# Fitting a minibinder to hypoxanthine phosphoribosyltransferase

The surface this binder covers is a patch of loops, with adjoining helix and strand, where two phenylalanines lie among charged and polar side chains. It belongs to hypoxanthine phosphoribosyltransferase from a Bacteroidota bacterium.

Target sequence: MNKRVKLWDRYFELFLSEEQIHERVKAIARELNKDYLGKRPIFVAVLNGSVHFASDITRFFHDKCELSFVKYTSYQGLQSTGKLQRLLGMQENIFGRHVILIEDIVDSGLTVAGICEELATFEPLSLRVATLLYKPKARIHPIKPDYVGFEIANDFVVGYGLDYNGLGRNLSEIYRSV

Starting binder, 76 residues in three helices: MYFTEEQEEAIKKRLLKIKKEGSGKGSPKYKEYKKIAKELREKYKDKFDDPNLSEEERKKMMQEFFSEFLELLDKQ

Here is the predicted structure of the unmutated complex.
């Protein structure tokens, strides 16, 4: 029987184990180590969902780097507005820096594209996107992540930073709604 | 770091000013700025990406990049 958890009114079954997640995150970190050797990148993690991914990526990154956090929300929560409200901005100056934006999940691409546009205003030397999860069939904006942990179907998922109404972020594994 | 706090504040202040004064992304002035800015970033990115660069060499290049970019911003 597949492992299950209940969060509020919904049941979730095990989808990606902790071992699968860590092995993939280590592989991404190795790619990043190779691509950013000697460049001292700054990782910009988008709160709250990327917290575990950002922590693990930077712990497996074996060269000099910096880590910062940002937090955005969209007015009304609807993609039709396309607007983002910055709730927590970066303290670091990213002018002339190699920047890696860290997301938990990219689906429509609208949120990540908006954040990239905001960061680009400060003229980083480069800007790339690393996401743990990617839903390519949900894509609306043409942006594509540069580093992808797992390509997944349009399932609703929780765990490893992802939540359902505030719960589930602390789960060490990723579960999908049944 | 590659830049002093004063340098960082100066560049940030000018970048925000250009964003405000550009009237939106479609203006000819803003488009010309972005084209030149991209060319400048590409010029220094190739030099910066050399894995054999010392930290002193990286700092010197970033100071040159800062100076050229500040000139660009001050022409806007």
């Amino acid at each position: 029987m597949n492992k299950r958890v209940k969060l509020w009114d919904r049941y979730f079954e095990l989808f990606l184990s902790e071992e699968q997640i860590h092995e993939r995150v280590k592989a991404i970190a190795r790619e990043l180590n190779k691509d950013y050797l000697g460049k001292r990148p700054i990782f910009v993690a988008v709160l709250n969902g990327s917290v575990h991914f950002a922590s693990d990526i930077t712990r497996f990154f074996h060269d000099k780097c910096e880590l910062s956090f940002v937090k955005y929300t969209s007015y009304q929560g609807l993609q039709s507005t396309g607007k983002l409200q910055r709730l927590l901005g970066m303290q670091e100056n990213i002018f002339g820096r190699h920047v890696i934006l860290i997301e938990d999940i990219v689906d429509s691409g609208l949120t990540v594209a908006g954040i990239c546009e905001e960061l680009a205003t400060f003229e980083p030397l480069s800007l790339r996107v690393a996401t743990l999860l990617y839903k390519p069939k949900a894509r609306i904006h043409p942006i594509k992540p540069d580093y992808v942990g797992f390509e997944i179907a349009n399932d609703f998922v929780v765990g490893y930073g992802l939540d359902y109404n505030g719960l589930g972020r602390n789960l060490s594994e990723i579960y999908r709604s049944v | 770091m590659y830049f002093t706090e004063e340098q960082e504040e100066a560049i940030k202040k000018r970048l925000l000013k250009i964003k405000k004064e550009g009237s939106g992304k479609g203006s000819p002035k803003y488009k010309e700025y972005k084209k030149i800015a991209k060319e400048l970033r590409e010029k220094y990115k190739d030099k910066f990406d050399d894995p054999n660069l010392s930290e002193e060499e990286r700092k010197k290049m970033m100071q040159e990049f800062f100076s050229e970019f500040l000139e660009l911003l001050d022409k806007q």

All structures and binding outcomes here are computed, not measured. Each candidate modifies the running best, and its substitutions carry forward only if predicted binding improves. Residues are the binder's unless marked as the target's.

## Candidate 1

Q: Does predicted affinity rise or fall with glutamine in place of Glu8, Arg41 and Lys45, and lysine in place of Leu16?

A: It falls sharply, and no reliable complex emerges. Originally, Glu8 and Leu16 in helix 1 meet target Asn93 and Phe122. In helix 2, Arg41 pairs with target Glu123, and Lys45 lies against target His98 and Leu125. Losing a salt bridge and a hydrophobic contact could both matter.

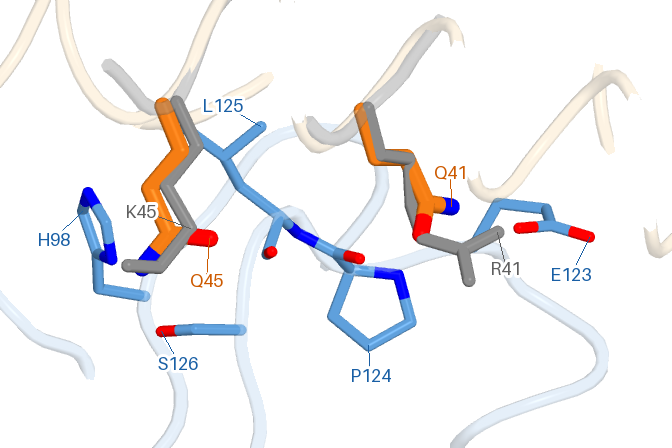
Glutamines (orange) replacing Arg41 and Lys45 (gray), overlaid on the earlier pose near target His98, Glu123 and Leu125 (blue). Here and below, any dashes link polar atoms that lie close in one sampled model; only those that persist from model to model count as bonds in the text.

## Candidate 2

Q: What affinity change is expected with aspartate in place of Glu8?

A: An increase, making this the running best. Glu8 meets target Asn93 through a hydrogen bond involving backbone; Asp8 also hydrogen-bonds to that residue, and Phe66 now reaches target Phe95. The shorter acid may let the binder settle closer.

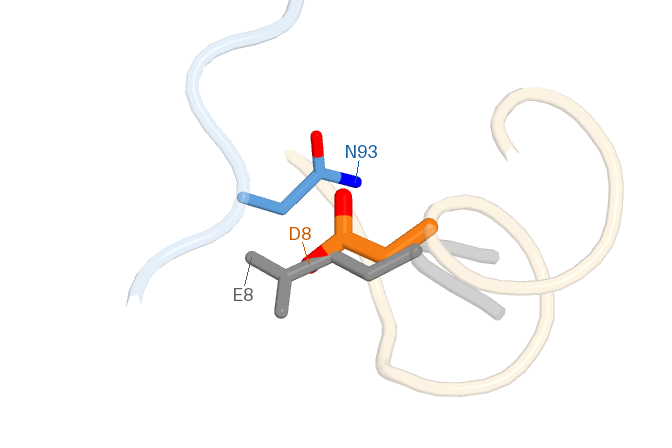
Aspartate replacing Glu8, beside target Asn93.

## Candidate 3

Q: Do aspartate in place of Glu55 and tyrosine in place of Phe66 strengthen predicted binding?

A: No, it stays about level. In helix 3, Asp55 grazes target Lys64, where Glu55 has no lasting partner. Tyr66 preserves the aromatic contact with target Phe95.

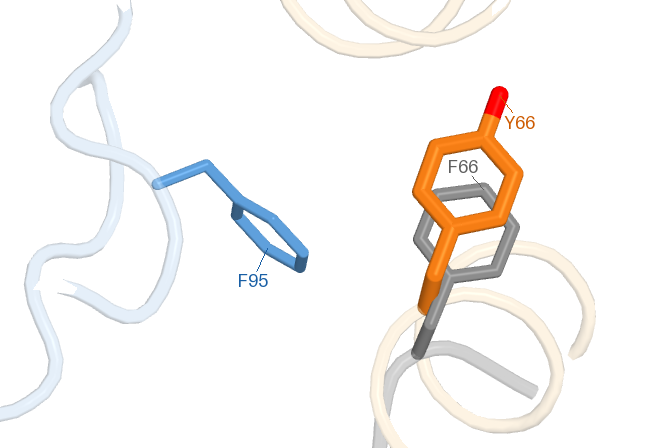
Tyrosine replacing Phe66, beside target Phe95.

## Candidate 4

Q: Is phenylalanine in place of Leu15 predicted to outperform the running best?

A: No, it underperforms badly. Leu15 in helix 1 rests against target Phe122 and Glu123. The ring keeps both and adds target Phe95, so the contacts do not explain the loss. Crowding among its present neighbours is one possibility.

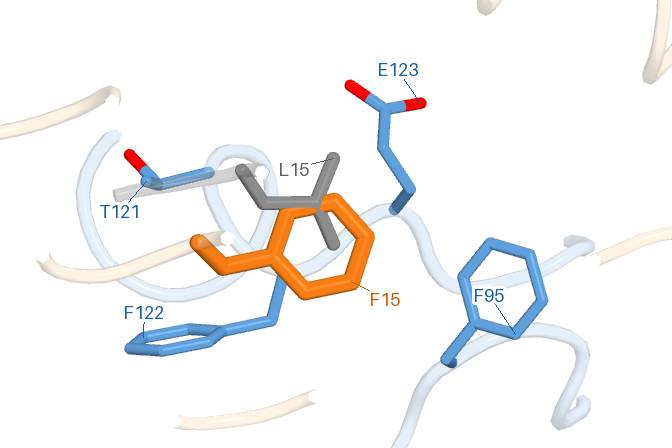
Phenylalanine replacing Leu15, near target Phe95, Phe122 and Glu123.

## Candidate 5

Q: Does aspartate in place of Glu68 gain or lose predicted affinity?

A: Neither, to any real degree. This helix 3 position has no lasting target contact with either acid, and its charge is preserved.

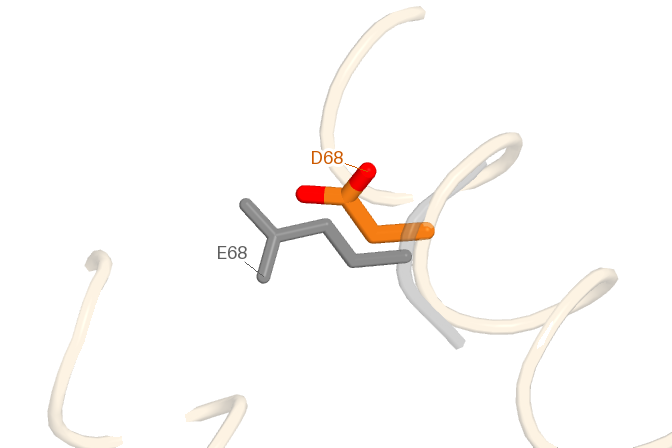
Aspartate replacing Glu68, with no target residue nearby.

## Candidate 6

Q: What is expected from glutamate in place of Asp8 and Lys25, isoleucine in place of Leu16, and alanine in place of Lys34?

A: A large drop in predicted affinity, with no dependable binding arrangement. Loop residue Lys25 and helix 2's Lys34 normally form salt bridges with target Glu117 and Glu123. Reversing one charge and deleting the other probably hurts, though the changes facing target Asn93 and Phe122 may contribute.

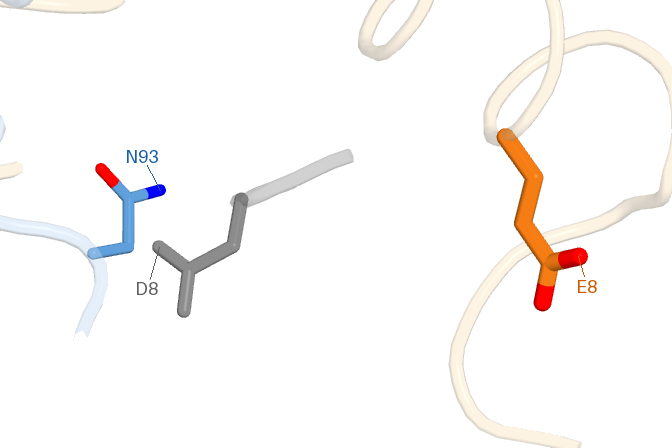
Glutamate replacing Asp8, overlaid on the earlier pose beside target Asn93.

## Candidate 7

Q: Do tyrosine in place of Arg58 and methionine in place of Leu70 bring stronger modelled binding?

A: Yes, and both helix 3 substitutions carry forward. Arg58 only brushes target Gly38, whereas Tyr58 lies against target Lys39 and Arg40 and hydrogen-bonds to that lysine's backbone. Glu55 also gains a salt bridge to target Lys64. A neutral ring plausibly suits this positive patch better than arginine does. Position 70 makes no steady contact either way, but neither substitution is tested alone.

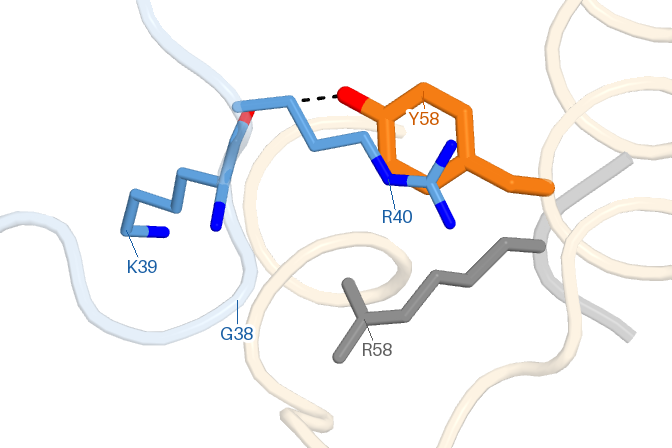
Tyrosine replacing Arg58, near target Gly38, Lys39 and Arg40.

## Candidate 8

Q: Does leucine in place of Ile11 beat the running best in predicted binding?

A: No, it falls far short. Both isomers touch target Phe95 from helix 1, so the contacts leave this loss unexplained.

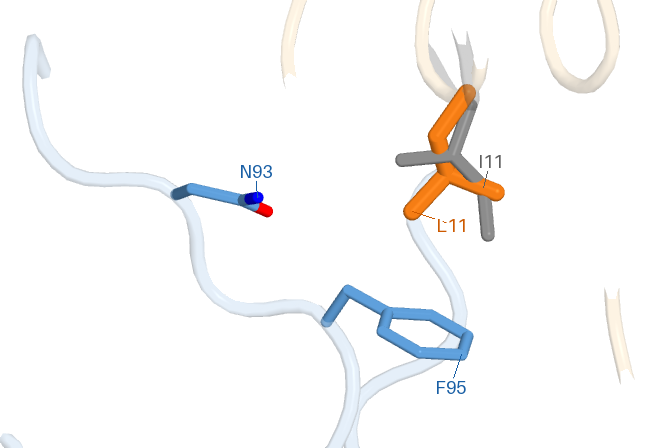
Leucine replacing Ile11, near target Asn93 and Phe95.

## Candidate 9

Q: Is predicted affinity gained or lost with glutamate in place of Arg41, methionine in place of Asp49 and Leu53, and tyrosine in place of Phe65?

A: Much is lost, and the binder's placement becomes uncertain. Arg41's salt bridge to target Glu123 likely turns into repulsion, and loop position 49 loses the charge that pairs with target Lys39. Also altered are Phe65, which covers target Phe95, Gly96 and Leu125, and Leu53, which skims target Arg40.

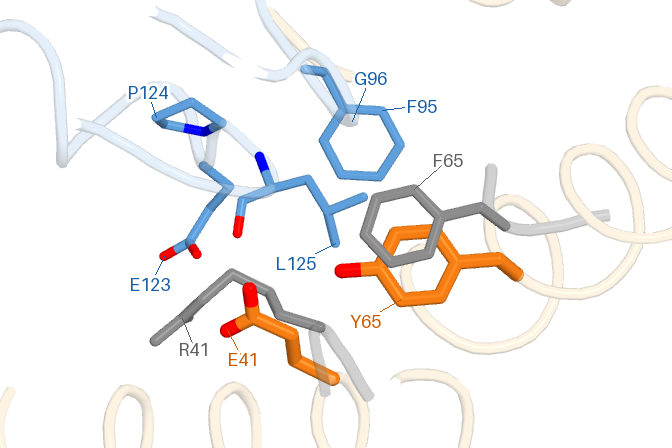
Glutamate replacing Arg41 and tyrosine replacing Phe65, near target Phe95, Glu123 and Leu125.

## Candidate 10

Q: How is affinity expected to change with tryptophan in place of Phe3?

A: It decreases steeply, leaving no trustworthy complex. Phe3, in the opening loop, sits against target Phe95. The larger double ring may not fit there.

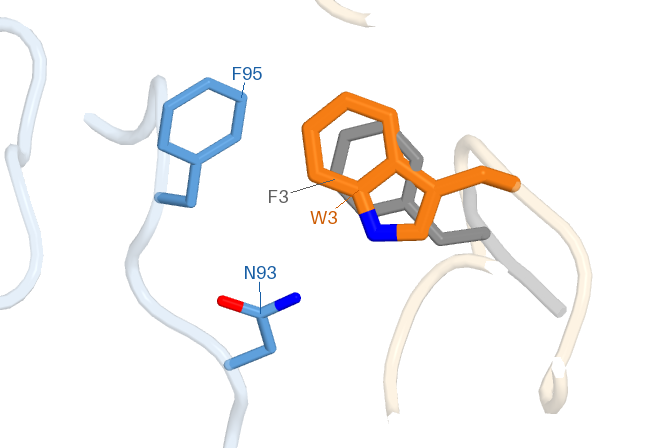
Tryptophan replacing Phe3, near target Asn93 and Phe95.

## Candidate 11

Q: Do phenylalanine in place of Leu15 and aspartate in place of Glu55 tighten predicted binding?

A: No, it weakens greatly, with no clear docking position. In the running best, Leu15 touches target Phe122 and Glu123, while Glu55 pairs with target Arg40 and Lys64. Candidate 4 casts suspicion on the ring, though the shorter acid could contribute.

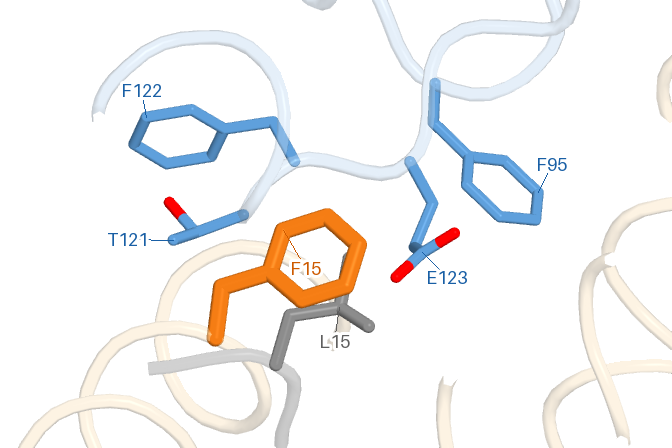
Phenylalanine replacing Leu15, near target Phe95, Phe122 and Glu123.

## Candidate 12

Q: Is arginine in place of Lys19 predicted to outdo the running best?

A: No, it does far worse. Lys19 in helix 1 touches target Thr121; arginine adds a hydrogen bond there and a salt bridge to target Glu117. Meanwhile, Phe65 loses target Leu125, so the new polar contacts may come at the expense of hydrophobic fit.

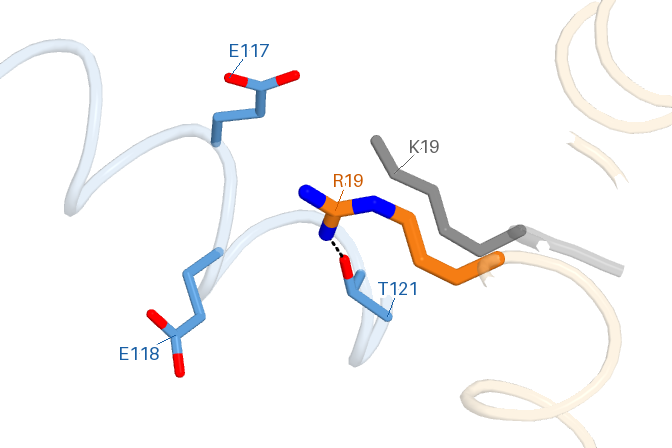
Arginine replacing Lys19, near target Glu117, Glu118 and Thr121.

## Candidate 13

Q: Does computed affinity rise or fall with threonine, aspartate, leucine and methionine in place of Ile11, Tyr44, Glu55 and Phe66, respectively?

A: It falls heavily, and no convincing complex forms. Ile11 and Phe66 normally flank target Phe95, and Tyr44 in helix 2 grazes target Leu125. Threonine and aspartate bring polarity toward these hydrophobic residues, while Leu55 cannot form salt bridges with target Arg40 and Lys64. Any of these could be responsible.

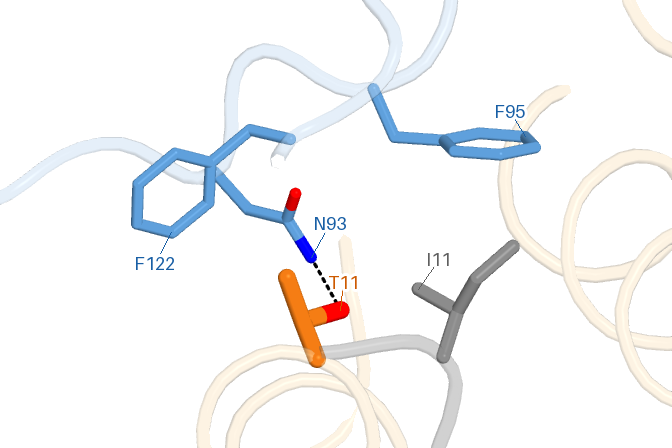
Threonine replacing Ile11, near target Asn93, Phe95 and Phe122.

## Candidate 14

Q: What affinity change is expected with phenylalanine, leucine, aspartate and methionine in place of Leu15, Phe48, Glu55 and Phe69, respectively?

A: An increase, and this becomes the running best. Phe15 keeps leucine's partners and adds target Phe95 and Thr121. Met69 in helix 3 retains target Phe95 but releases target Glu123. Leu48 in helix 2 loosens the contact with target Leu125, and Asp55 keeps both salt bridges.

Only Leu48 and Met69 distinguish this from candidate 11, so one or both make the combination work. Perhaps flexible Met69 makes room for Phe15, since both meet target Phe95.

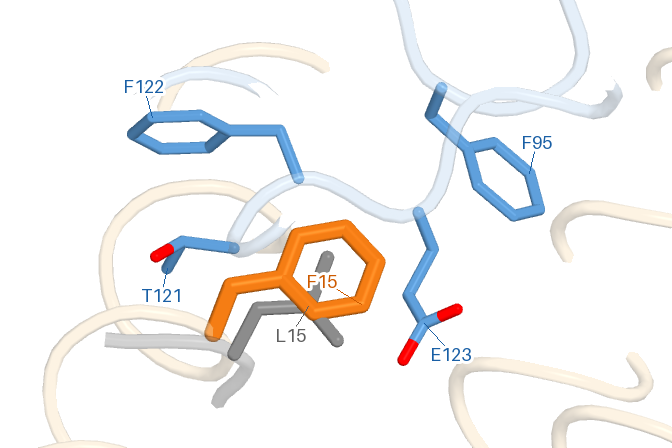
Phenylalanine replacing Leu15, near target Phe95, Thr121, Phe122 and Glu123.

## Candidate 15

Q: Do phenylalanine, arginine, lysine and tryptophan in place of Tyr2, Lys34, Asp49 and Phe65, respectively, strengthen predicted binding?

A: No, it weakens severely, and the binder cannot be placed reliably. Asp49 normally engages target Lys39 and His98, so lysine probably introduces repulsion. Trp65 may crowd target Phe95. The changes at Tyr2, against target Arg97, and Lys34, paired with target Glu123, look milder but are not isolated.

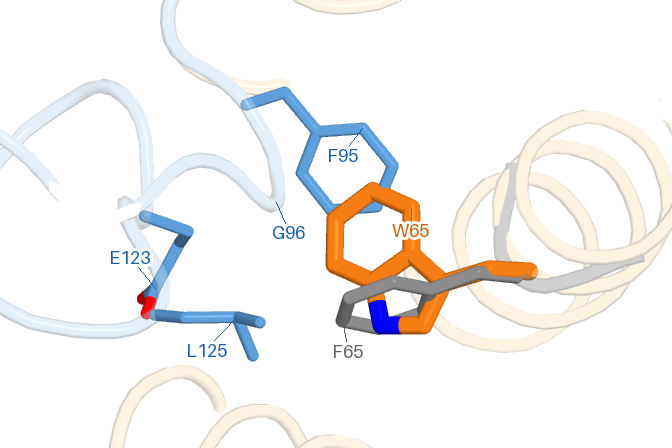
Tryptophan replacing Phe65, overlaid on the earlier pose near target Phe95, Gly96 and Leu125.

## Candidate 16

Q: Are leucine in place of Ile11 and tryptophan in place of Tyr58 predicted to outperform the running best?

A: No, performance is about on par. Leu11 still touches target Phe95, while Trp58 keeps target Arg40 and adds target Arg97. Leucine's cost in candidate 8 may be offset by tryptophan or eased by its changed neighbours.

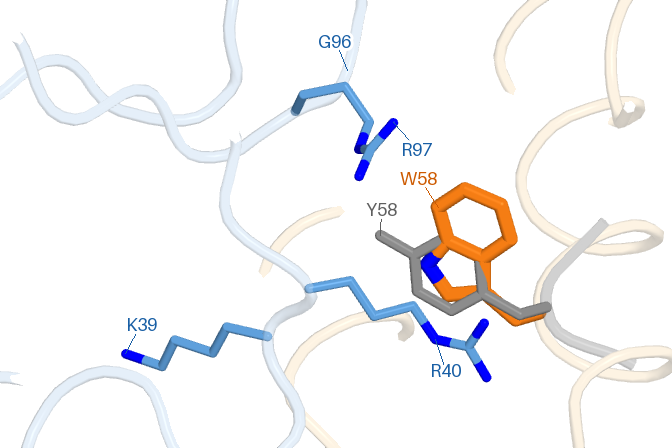
Tryptophan replacing Tyr58, near target Lys39, Arg40 and Arg97.

## What this target wants

Candidate 14 is the overall best, with far better predicted binding than the start. It carries Asp8, Phe15, Leu48, Asp55, Tyr58, Met69 and Met70.

Final sequence: MYFTEEQDEAIKKRFLKIKKEGSGKGSPKYKEYKKIAKELREKYKDKLDDPNLSDEEYKKMMQEFFSEMMELLDKQ

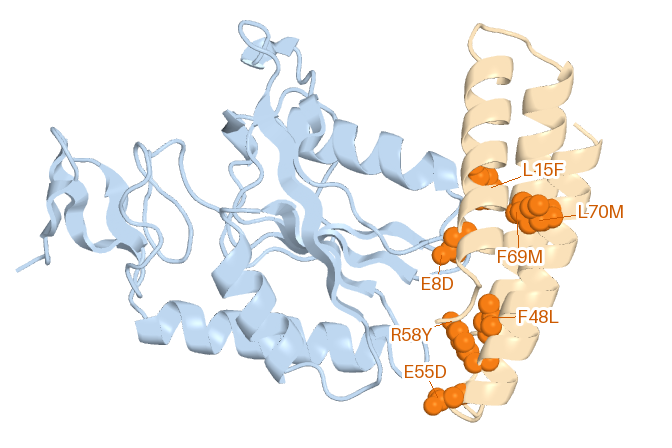
The final complex, with the target pale blue, the binder pale orange and substituted side chains as orange spheres.

The predictions favor a hydrophobic cluster around target Phe95, built from Phe3, Ile11, Phe15, Phe65, Phe66 and Met69, with Phe15 and Leu16 covering target Phe122. Size appears to need balancing: Phe15 is favored only alongside smaller residues at 48, 69 or both.

Around that cluster, they favor complementary charges: Lys34 and Arg41 facing target Glu123, Asp49 facing target Lys39, and an acid at 55 facing target Arg40 and Lys64. A short acid at 8 suits target Asn93, and an aromatic at 58 appears to suit target Arg40.

They argue against tryptophan at 3, arginine at 19, and combinations that remove or reverse those paired charges or enlarge Phe65. Extra contacts alone do not ensure better predicted binding.